Designing a minibinder for a plant B3 domain

The target is a TF-B3 domain-containing protein from the mallow family, Malvaceae, and the sequence used here may represent just one domain of it.

Target sequence: MEVFIKRLTQTDTNKRLAIPTNSLVYFPGFRGNHSVELKVKDKSHRLWTFHCSIRKKRYLKPVFSSGWLEFIRSNNLRIGDKVSFRLEQGHVSGVEYGIAVQRKIRLLGKDVWADVL

Starting binder, 91 residues: GYSPEEYLAMMNRYVDAMFGGPDPDDDPELPLTPEMIELIDLVLEPHRRAKFLVEAGEATPEEARRLFEEMMTHLRRLEQLVEEAEAAARQ

Predicted starting complex, target first:
């Protein structure tokens, strides 16, 4: 089940991932904690841990904070890369989310989305 | 009265208004209090429930209205706390 798709901005690559608000219904509750831990698997079956928290500014902004920049740096992700974040139904205990990243490349006069991960 | 789908759309709009704004990088960040964190969960729980019931085709207008009203009770309290924290930060 698709949780969100997003093209990475400069802030997403340098600081934190701002996530679409509708994503919050697919995440566990905070249960008194400042963040919720998400266990995420990529297409190569590597495991990543992201923390989802709420930044208080003029608006309450859901973000991936801890763990996100390590994911960016480890995989050389860039502004404009397309992140697809999915909820995986009922299969892997403790790993309920999947992440994939694609990059637009120019191939034979056509734009093609190629896997980065 | 509204249909369950219309109640869910209203819930989506109110949640987007509270959470969906731009994230200006240079604004000072204010810490969330434990009460605000609890209220965030209390807002999202009825929203999540309404979404799943509507998607399953199991929502009634009465249950959707109840979930909407429950969400709005907590959302109004959360807005009050956020406004109070913003006002205090401007002092």
């Amino acid at each position: 089940m698709e949780v969100f798709i997003k093209r990475l901005t400069q802030t997403d690559t340098n600081k934190r991932l701002a996530i679409p608000t509708n994503s919050l219904v697919y995440f566990p509750g905070f249960r008194g904690n400042h963040s919720v831990e998400l266990k995420v698997k990529d297409k190569s079956h590597r495991l990543w841990t992201f923390h989802c928290s709420i930044r208080k500014k003029r608006y309450l902004k859901p973000v991936f904070s801890s763990g996100w920049l390590e994911f960016i740096r480890s995989n050389n992700l860039r502004i404009g890369d397309k992140v697809s974040f999915r909820l995986e139904q009922g299969h892997v205990s403790g790993v309920e989310y999947g992440i994939a990243v694609q990059r637009k490349i120019r191939l034979l006069g056509k734009d093609v989305w190629a896997d980065v991960l | 009265g509204y249909s369950p789908e219309e109640y869910l759309a209203m819930m989506n709009r109110y949640v987007d208004a509270m959470f969906g704004g731009p994230d200006p990088d240079d604004d000072p960040e204010l810490p969330l209090t434990p009460e605000m964190i609890e209220l965030i969960d209390l807002v999202l729980e009825p929203h999540r429930r309404a979404k799943f019931l509507v998607e399953a085709g199991e929502a009634t207008p009465e249950e959707a209205r109840r979930l909407f009203e429950e969400m709005m009770t907590h959302l109004r309290r959360l807005e009050q706390l956020v406004e109070e924290a913003e006002a205090a930060a401007r002092q």

The site has a largely uncharged stretch, including target T21, L24, V25 and Y26, and a strongly basic one, where target R55, K56, K57, R58 and K61 are interspersed with Y59 and L60. Target K15 and R16 add more positive charge. The binder meets this surface with three helices and a long loop between helices 1 and 2.

Every structure and outcome here is computed rather than measured. Each candidate is made from the best design so far and compared with it, and edits always refer to binder residues.

Candidate 1. Problem: If D23A+R48K+E86R were made, would you expect a stronger or weaker binder? Solution: Weaker, by prediction. In the starting design, binder D23 forms salt bridges with target R16 and R55, binder R48 hydrogen-bonds to the backbone of target V25 and F27, and binder E86 pairs with target K56. The candidate cannot be placed reliably, so its contacts are unknown. Removing one acid and reversing another plausibly suits this basic surface poorly. The starting design stays.

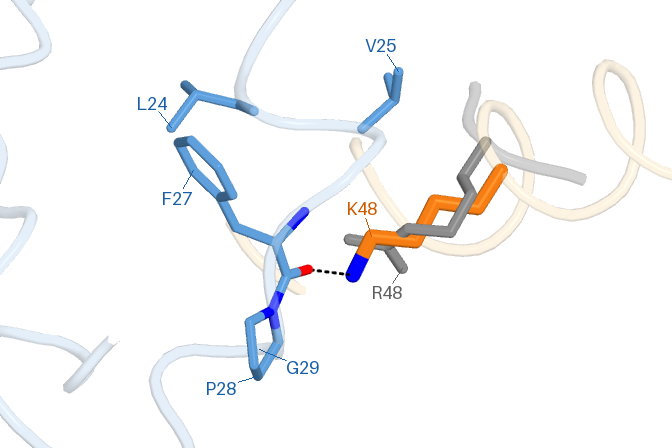
R48K near target L24, V25, F27, P28 and G29, with the old side chain gray, the new one orange and target residues blue. Only one of the repeated predictions is pictured each time, with dashes for its possible hydrogen bonds; the text counts only contacts that most of the models share.

Candidate 2. Problem: Would K51H be considered an affinity-maturing change? Solution: Yes, predicted affinity rises greatly. On helix 2, histidine rests against target V25 and Y26 as lysine does, and adds a hydrogen bond to Y26. Neighboring binder F52 also comes to lie against that tyrosine. A polar ring seems to fit here better than a flexible, charged chain. K51H is carried forward.

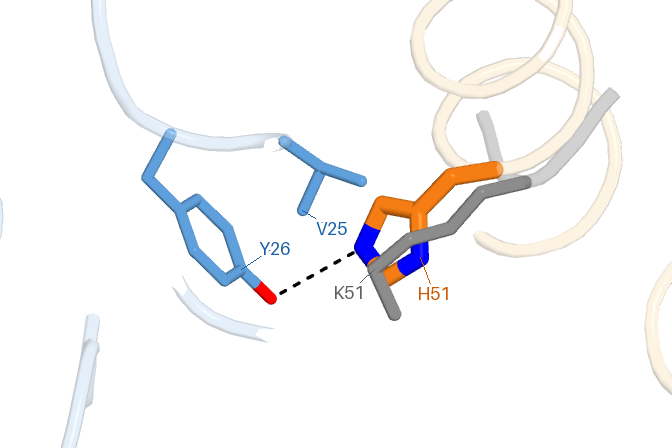
K51H beside target V25 and Y26.

Candidate 3. Problem: Should E86D be considered a gain-of-binding variant? Solution: No, predicted binding is about the same. In the best design so far, this helix 3 glutamate only grazes target K56, K57 and R58, and aspartate likewise skims K56 and R58. Shortening a loosely engaged side chain while keeping its charge probably changes little. The edit is set aside.

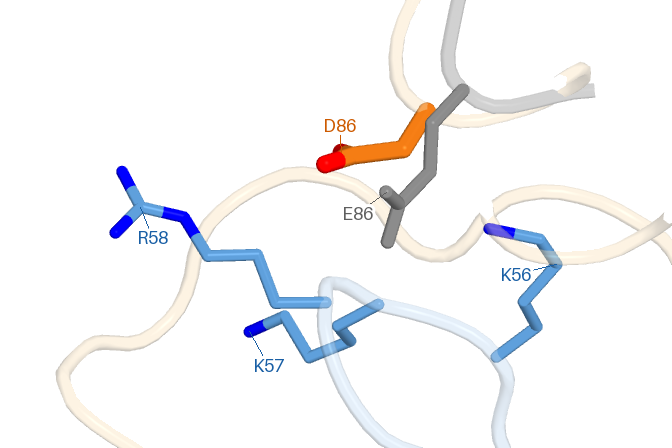
E86D near target K56, K57 and R58.

Candidate 4. Problem: Does P22W+D27Y+E29H improve binding, or is it a liability? Solution: It's a predicted liability, and is dropped. In the binder's loop, W22 loses most of proline's contact with target Y59, and binder H29 gives up the salt bridge to target R55. Binder Y27 lies against target K57 and R58, but binder D23 loses its bridges to target R16 and R55. The new packing apparently fails to repay the lost charge pairing.

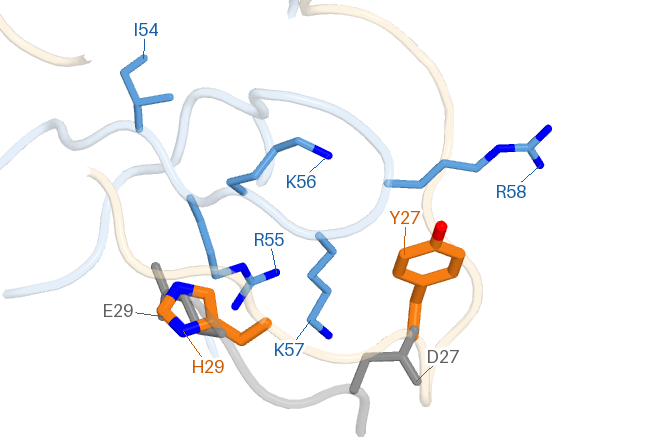
D27Y+E29H alongside target I54 through R58.

Candidate 5. Problem: If G21V+D27Y+E29L were made, would you call the result a stronger or weaker binder? Solution: Weaker, as modelled. Binder V21 preserves the backbone hydrogen bond to target K61, and binder Y27 adds contact with target R58. Binder L29 still touches target R55 but cannot pair with its charge, and binder D23 loses its bridge to target R16. Again, stripping acids from the loop is a likely cost. None of the edits is kept.

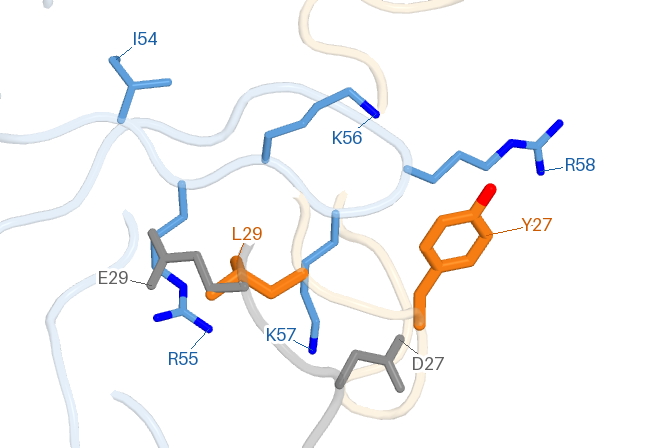
D27Y+E29L alongside target I54 through R58.

Candidate 6. Problem: Would F52L count as an affinity-maturing change? Solution: No, it erodes predicted affinity. Phenylalanine on helix 2 leans against target Y26, whereas leucine finds no lasting contact, and binder R48 also stops packing against target V25. The aromatic ring probably supplies reach and a flat face that leucine lacks. Binder F52 stays.

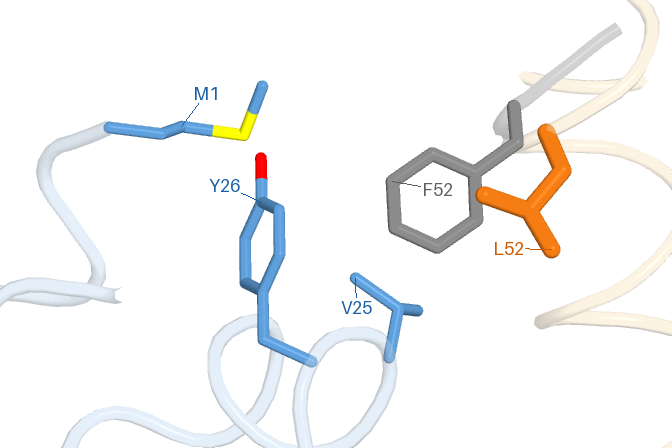
F52L with target M1, V25 and Y26.

Candidate 7. Problem: Should H51Y be considered a gain-of-binding variant? Solution: No, the computed effect is neutral. Tyrosine reproduces histidine's packing against target V25 and Y26 and its hydrogen bond to Y26. This suggests that the position suits a ring able to hydrogen-bond, with some freedom in size. Histidine is retained.

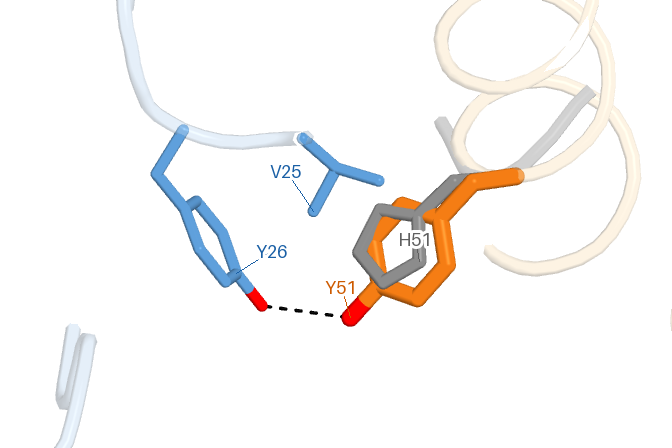
H51Y beside target V25 and Y26.

Candidate 8. Problem: Does L30F improve binding, or is it a liability? Solution: It improves predicted binding by a wide margin. This loop leucine touches only target K56, with which it shares a backbone hydrogen bond. Phenylalanine keeps both interactions and extends across target K57 and R58, while binder V82 and E86 also gain contact with that arginine. Lysine and arginine have long hydrocarbon stems, which plausibly make a good bed for a ring. L30F is carried forward.

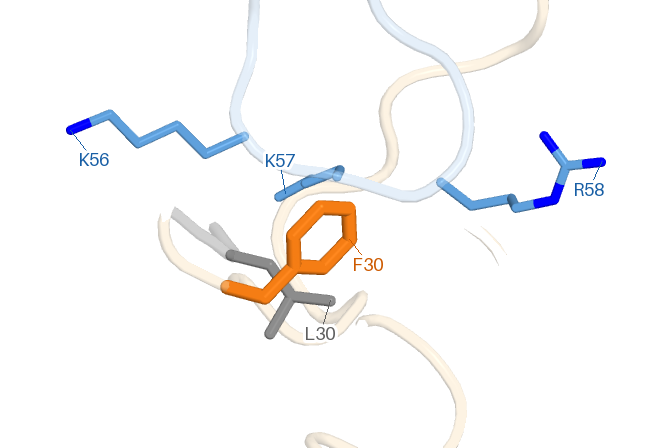
L30F with target K56, K57 and R58.

Candidate 9. Problem: If M18L were made, would you expect a stronger or weaker binder? Solution: Much weaker, by prediction. Both side chains touch target L60 from helix 1, but the backbone hydrogen bond to L60 disappears with the edit. Binder F30 also slips off target K57 and R58. In this setting, a mild substitution seems to disturb how the neighboring loop sits. The candidate is discarded.

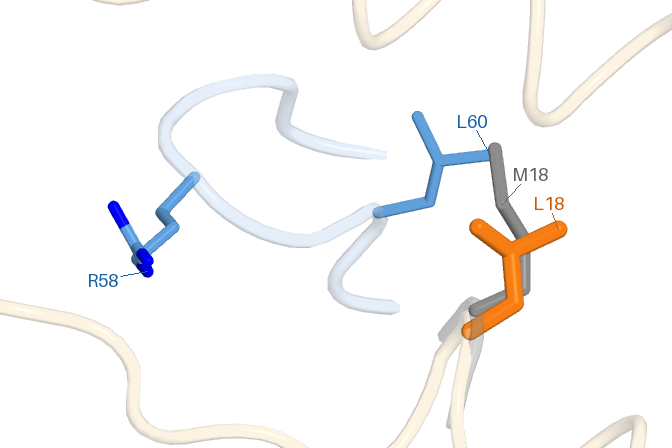
M18L near target R58 and L60.

Candidate 10. Problem: Would D23L+D25T+L78V be considered affinity-maturing? Solution: No, predicted affinity falls sharply. Beforehand, binder D23 forms salt bridges with target R16, R55 and K57, binder D25 pairs with target K15 and R16, and binder L78 touches target L60. Afterward, no dependable bound arrangement emerges. Losing the loop acids is a likely cause, although the smaller side chain on helix 3 may contribute. The edits are dropped.

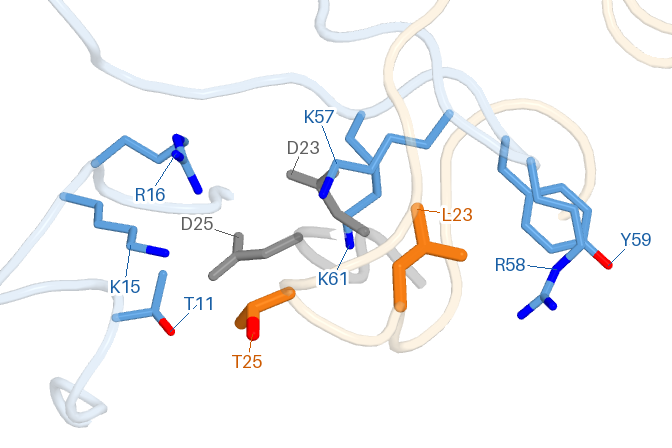
D23L+D25T amid target T11, K15, R16, K57, R58, Y59 and K61.

Candidate 11. Problem: Should P24D+D27E+F30L be considered a gain-of-binding variant? Solution: No, it is predicted to lose binding. Binder L30 keeps the backbone bond to target K56 but loses the ring's packing. Binder D24 lacks proline's backbone bond to target K57, and binder E27 shifts from that lysine to target R55. Binder D23 also loses its bridges to target R16 and R55. Extra negative charge evidently does not ensure a better fit, and the candidate is set aside.

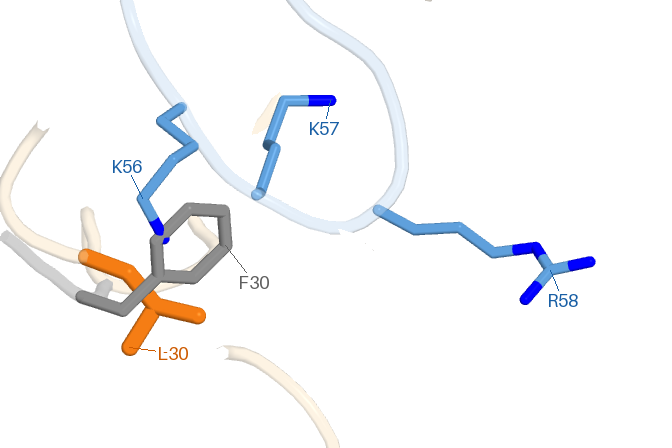
F30L next to target K56, K57 and R58.

Candidate 12. Problem: Does E63T improve binding, or is it a liability? Solution: It's a liability in the prediction. Neither residue at this helix 3 position holds a contact with the target. Salt bridges vanish elsewhere, from binder D25 to target K15 and from binder E29 to target R55, but the contacts do not explain how the edit causes that. Binder E63 stays.

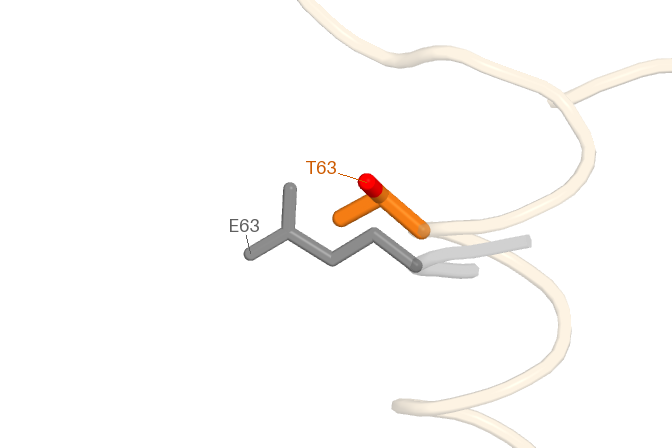
E63T, with no target residue near enough to draw.

Candidate 13. Problem: If Y14Q+M18L+E86D were made, would you call the result a stronger or weaker binder? Solution: Stronger, as modelled. Binder position 14 has no lasting target contact before or after. Binder L18 this time keeps the backbone bond to target L60, and binder D86 touches target R58 without glutamate's salt bridge. Binder D16 gains a hydrogen bond to target T21, and binder F19 reaches target I54. Alone, M18L fares badly and E86D is neutral in an earlier design, so Y14Q or the combination may be responsible. All three edits are carried forward.

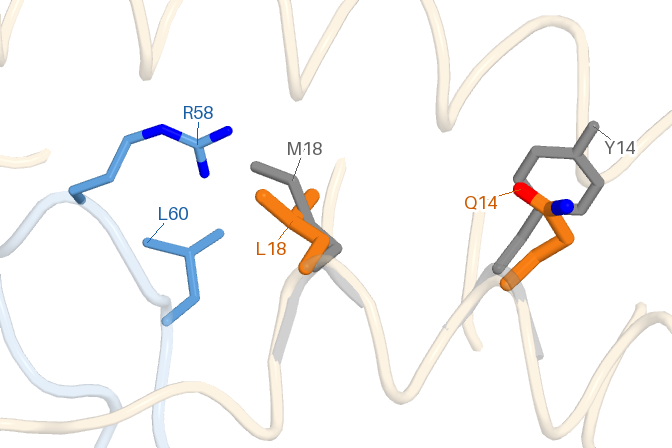
Y14Q+M18L, shown with target R58 and L60.

Candidate 14. Problem: Would D25N+L32F+I37L be an affinity-maturing change? Solution: No, it severely erodes predicted affinity. In the best design so far, binder D25 pairs with target K15 and R16, binder L32 sits against target I54 and K56, and binder I37 meets target G32 and H34. The edited complex is too uncertain to read. Lost charge and altered hydrophobic shapes are both plausible causes, and none of the edits is kept.

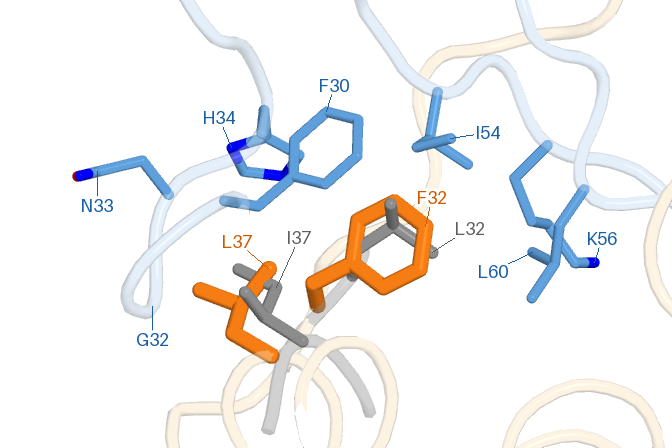
L32F+I37L among target F30, G32, N33, H34, I54, K56 and L60.

Candidate 15. Problem: Should D16E+E55M+E79A be considered a gain-of-binding variant? Solution: No, predicted binding stays about level. Binder E16 preserves the hydrogen bond to target T21. Binder M55 turns a glancing contact with target M1 into packing, while binder A79 forfeits a salt bridge to target R58. The gain and loss may cancel, or both may be minor. The best design so far is unchanged.

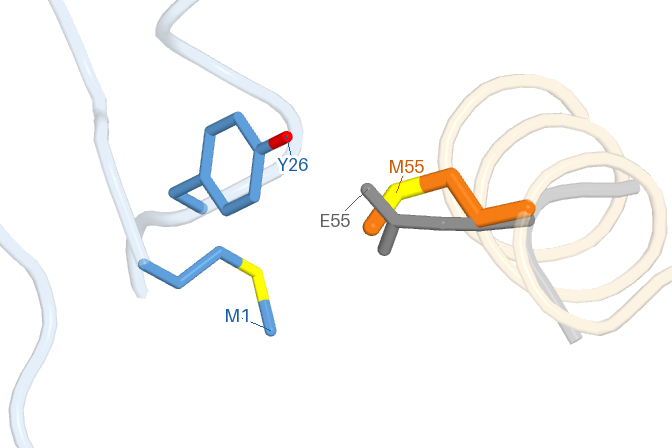
E55M near target M1 and Y26.

Candidate 16. Problem: Does D16H+R48H+E83K improve binding, or is it a liability? Solution: It's a major predicted liability. Binder H16 loses the hydrogen bond to target T21. Binder H48 still bonds to the backbone of target V25 but, unlike arginine, misses target F27. Binder K83 puts a positive charge beside target R58 in place of a salt bridge. Any of these could hurt, and all are dropped.

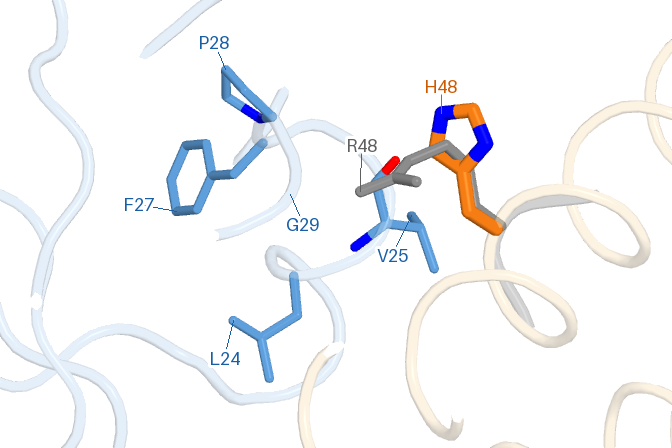
R48H with target L24, V25, F27, P28 and G29.

Candidate 17. Problem: If F30V were made, would you expect a stronger or weaker binder? Solution: Far weaker, by prediction. Valine retains the backbone bond and packing with target K56 but does not reach target K57 or R58. Leucine has the same limited footprint in the starting design, which supports the idea that the ring's breadth matters. Binder F30 stays.

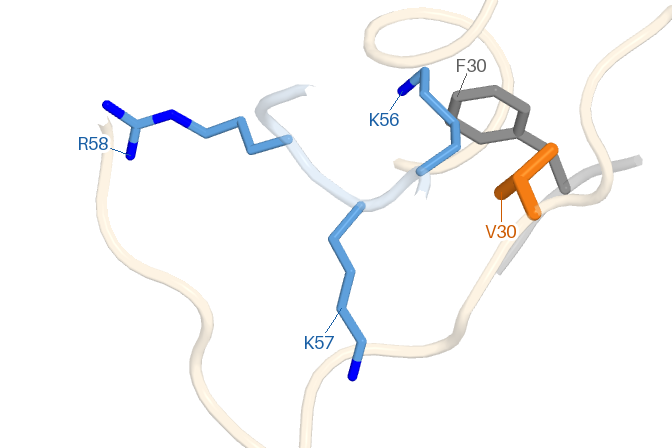
F30V beside target K56, K57 and R58.

Candidate 18. Problem: Would F19K be considered an affinity-maturing change? Solution: No, computed affinity drops steeply. From helix 1, phenylalanine nestles among target T21, I54 and L60 and shares a backbone hydrogen bond with target K61. Lysine only brushes this area. A positive charge is probably unwelcome in a partly hydrophobic patch bordered by basic residues. The edit is discarded.

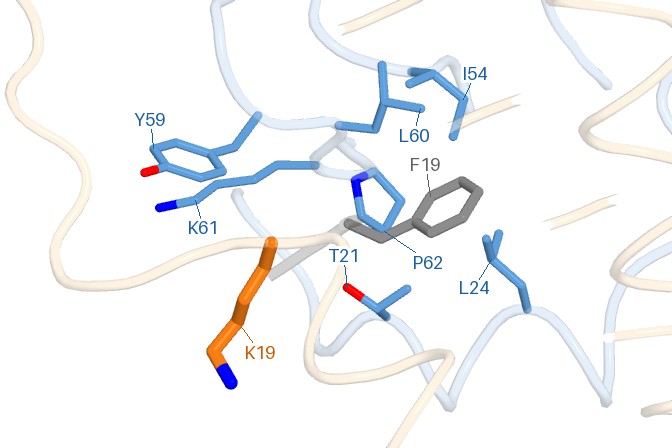
F19K among target T21, L24, I54 and Y59 through P62.

Candidate 19. Problem: Should L18M+F30L+E63T be considered a gain-of-binding variant? Solution: No, it loses predicted binding. Binder M18 touches target L60 without the backbone bond, so neither methionine nor leucine guarantees that bond. Binder L30 keeps its backbone bond to target K56 but packs only against target K57, and binder T63 has no lasting target contact. The result fits the earlier comparisons at positions 30 and 63, though each edit's share is unknown. The candidate is dropped.

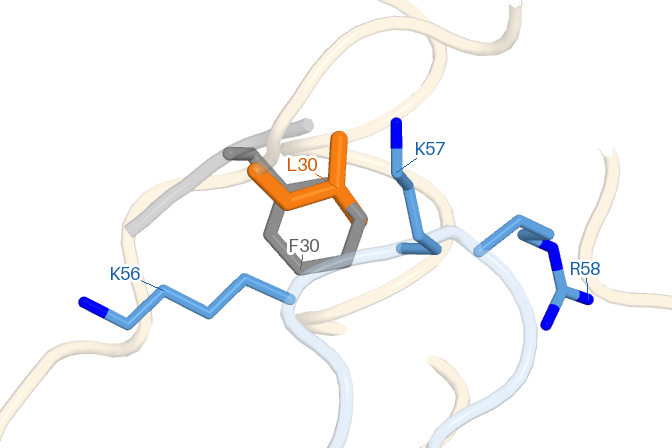
F30L alongside target K56, K57 and R58.

The best design overall is candidate 13, which carries Y14Q+M18L+L30F+K51H+E86D relative to the start. It is predicted to bind far better than the starting design, with a confidently modelled interface.

Final sequence: GYSPEEYLAMMNRQVDALFGGPDPDDDPEFPLTPEMIELIDLVLEPHRRAHFLVEAGEATPEEARRLFEEMMTHLRRLEQLVEEADAAARQ

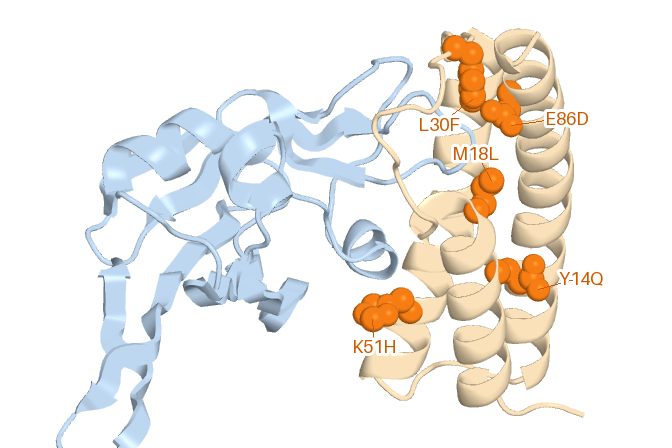
The whole final complex, with the target pale blue, the binder pale orange and side chains that differ from the start as orange spheres.

So what does this target want from a binder? The predictions most clearly favor well-placed rings: phenylalanine at binder position 19 against target T21, I54 and L60, and another at binder position 30 across target K56 to R58. Target Y26 is best served by histidine or tyrosine at binder position 51, with phenylalanine at 52.

They also favor acids facing the basic surface, at binder positions 23, 25 and 29 in the loop and 83 on helix 3, and arginine at binder position 48 to reach the target's backbone. That evidence comes from combined edits, so it is less specific. Binder position 18 can take methionine or leucine depending on its surroundings, and the favored designs preserve its backbone bond to target L60.

The changes to avoid, on these predictions, are replacing the rings with aliphatic or charged side chains, stripping acids from the loop, and putting positive charge beside the target's lysines and arginines. Even a position without target contacts, such as binder E63, cannot be assumed free to change.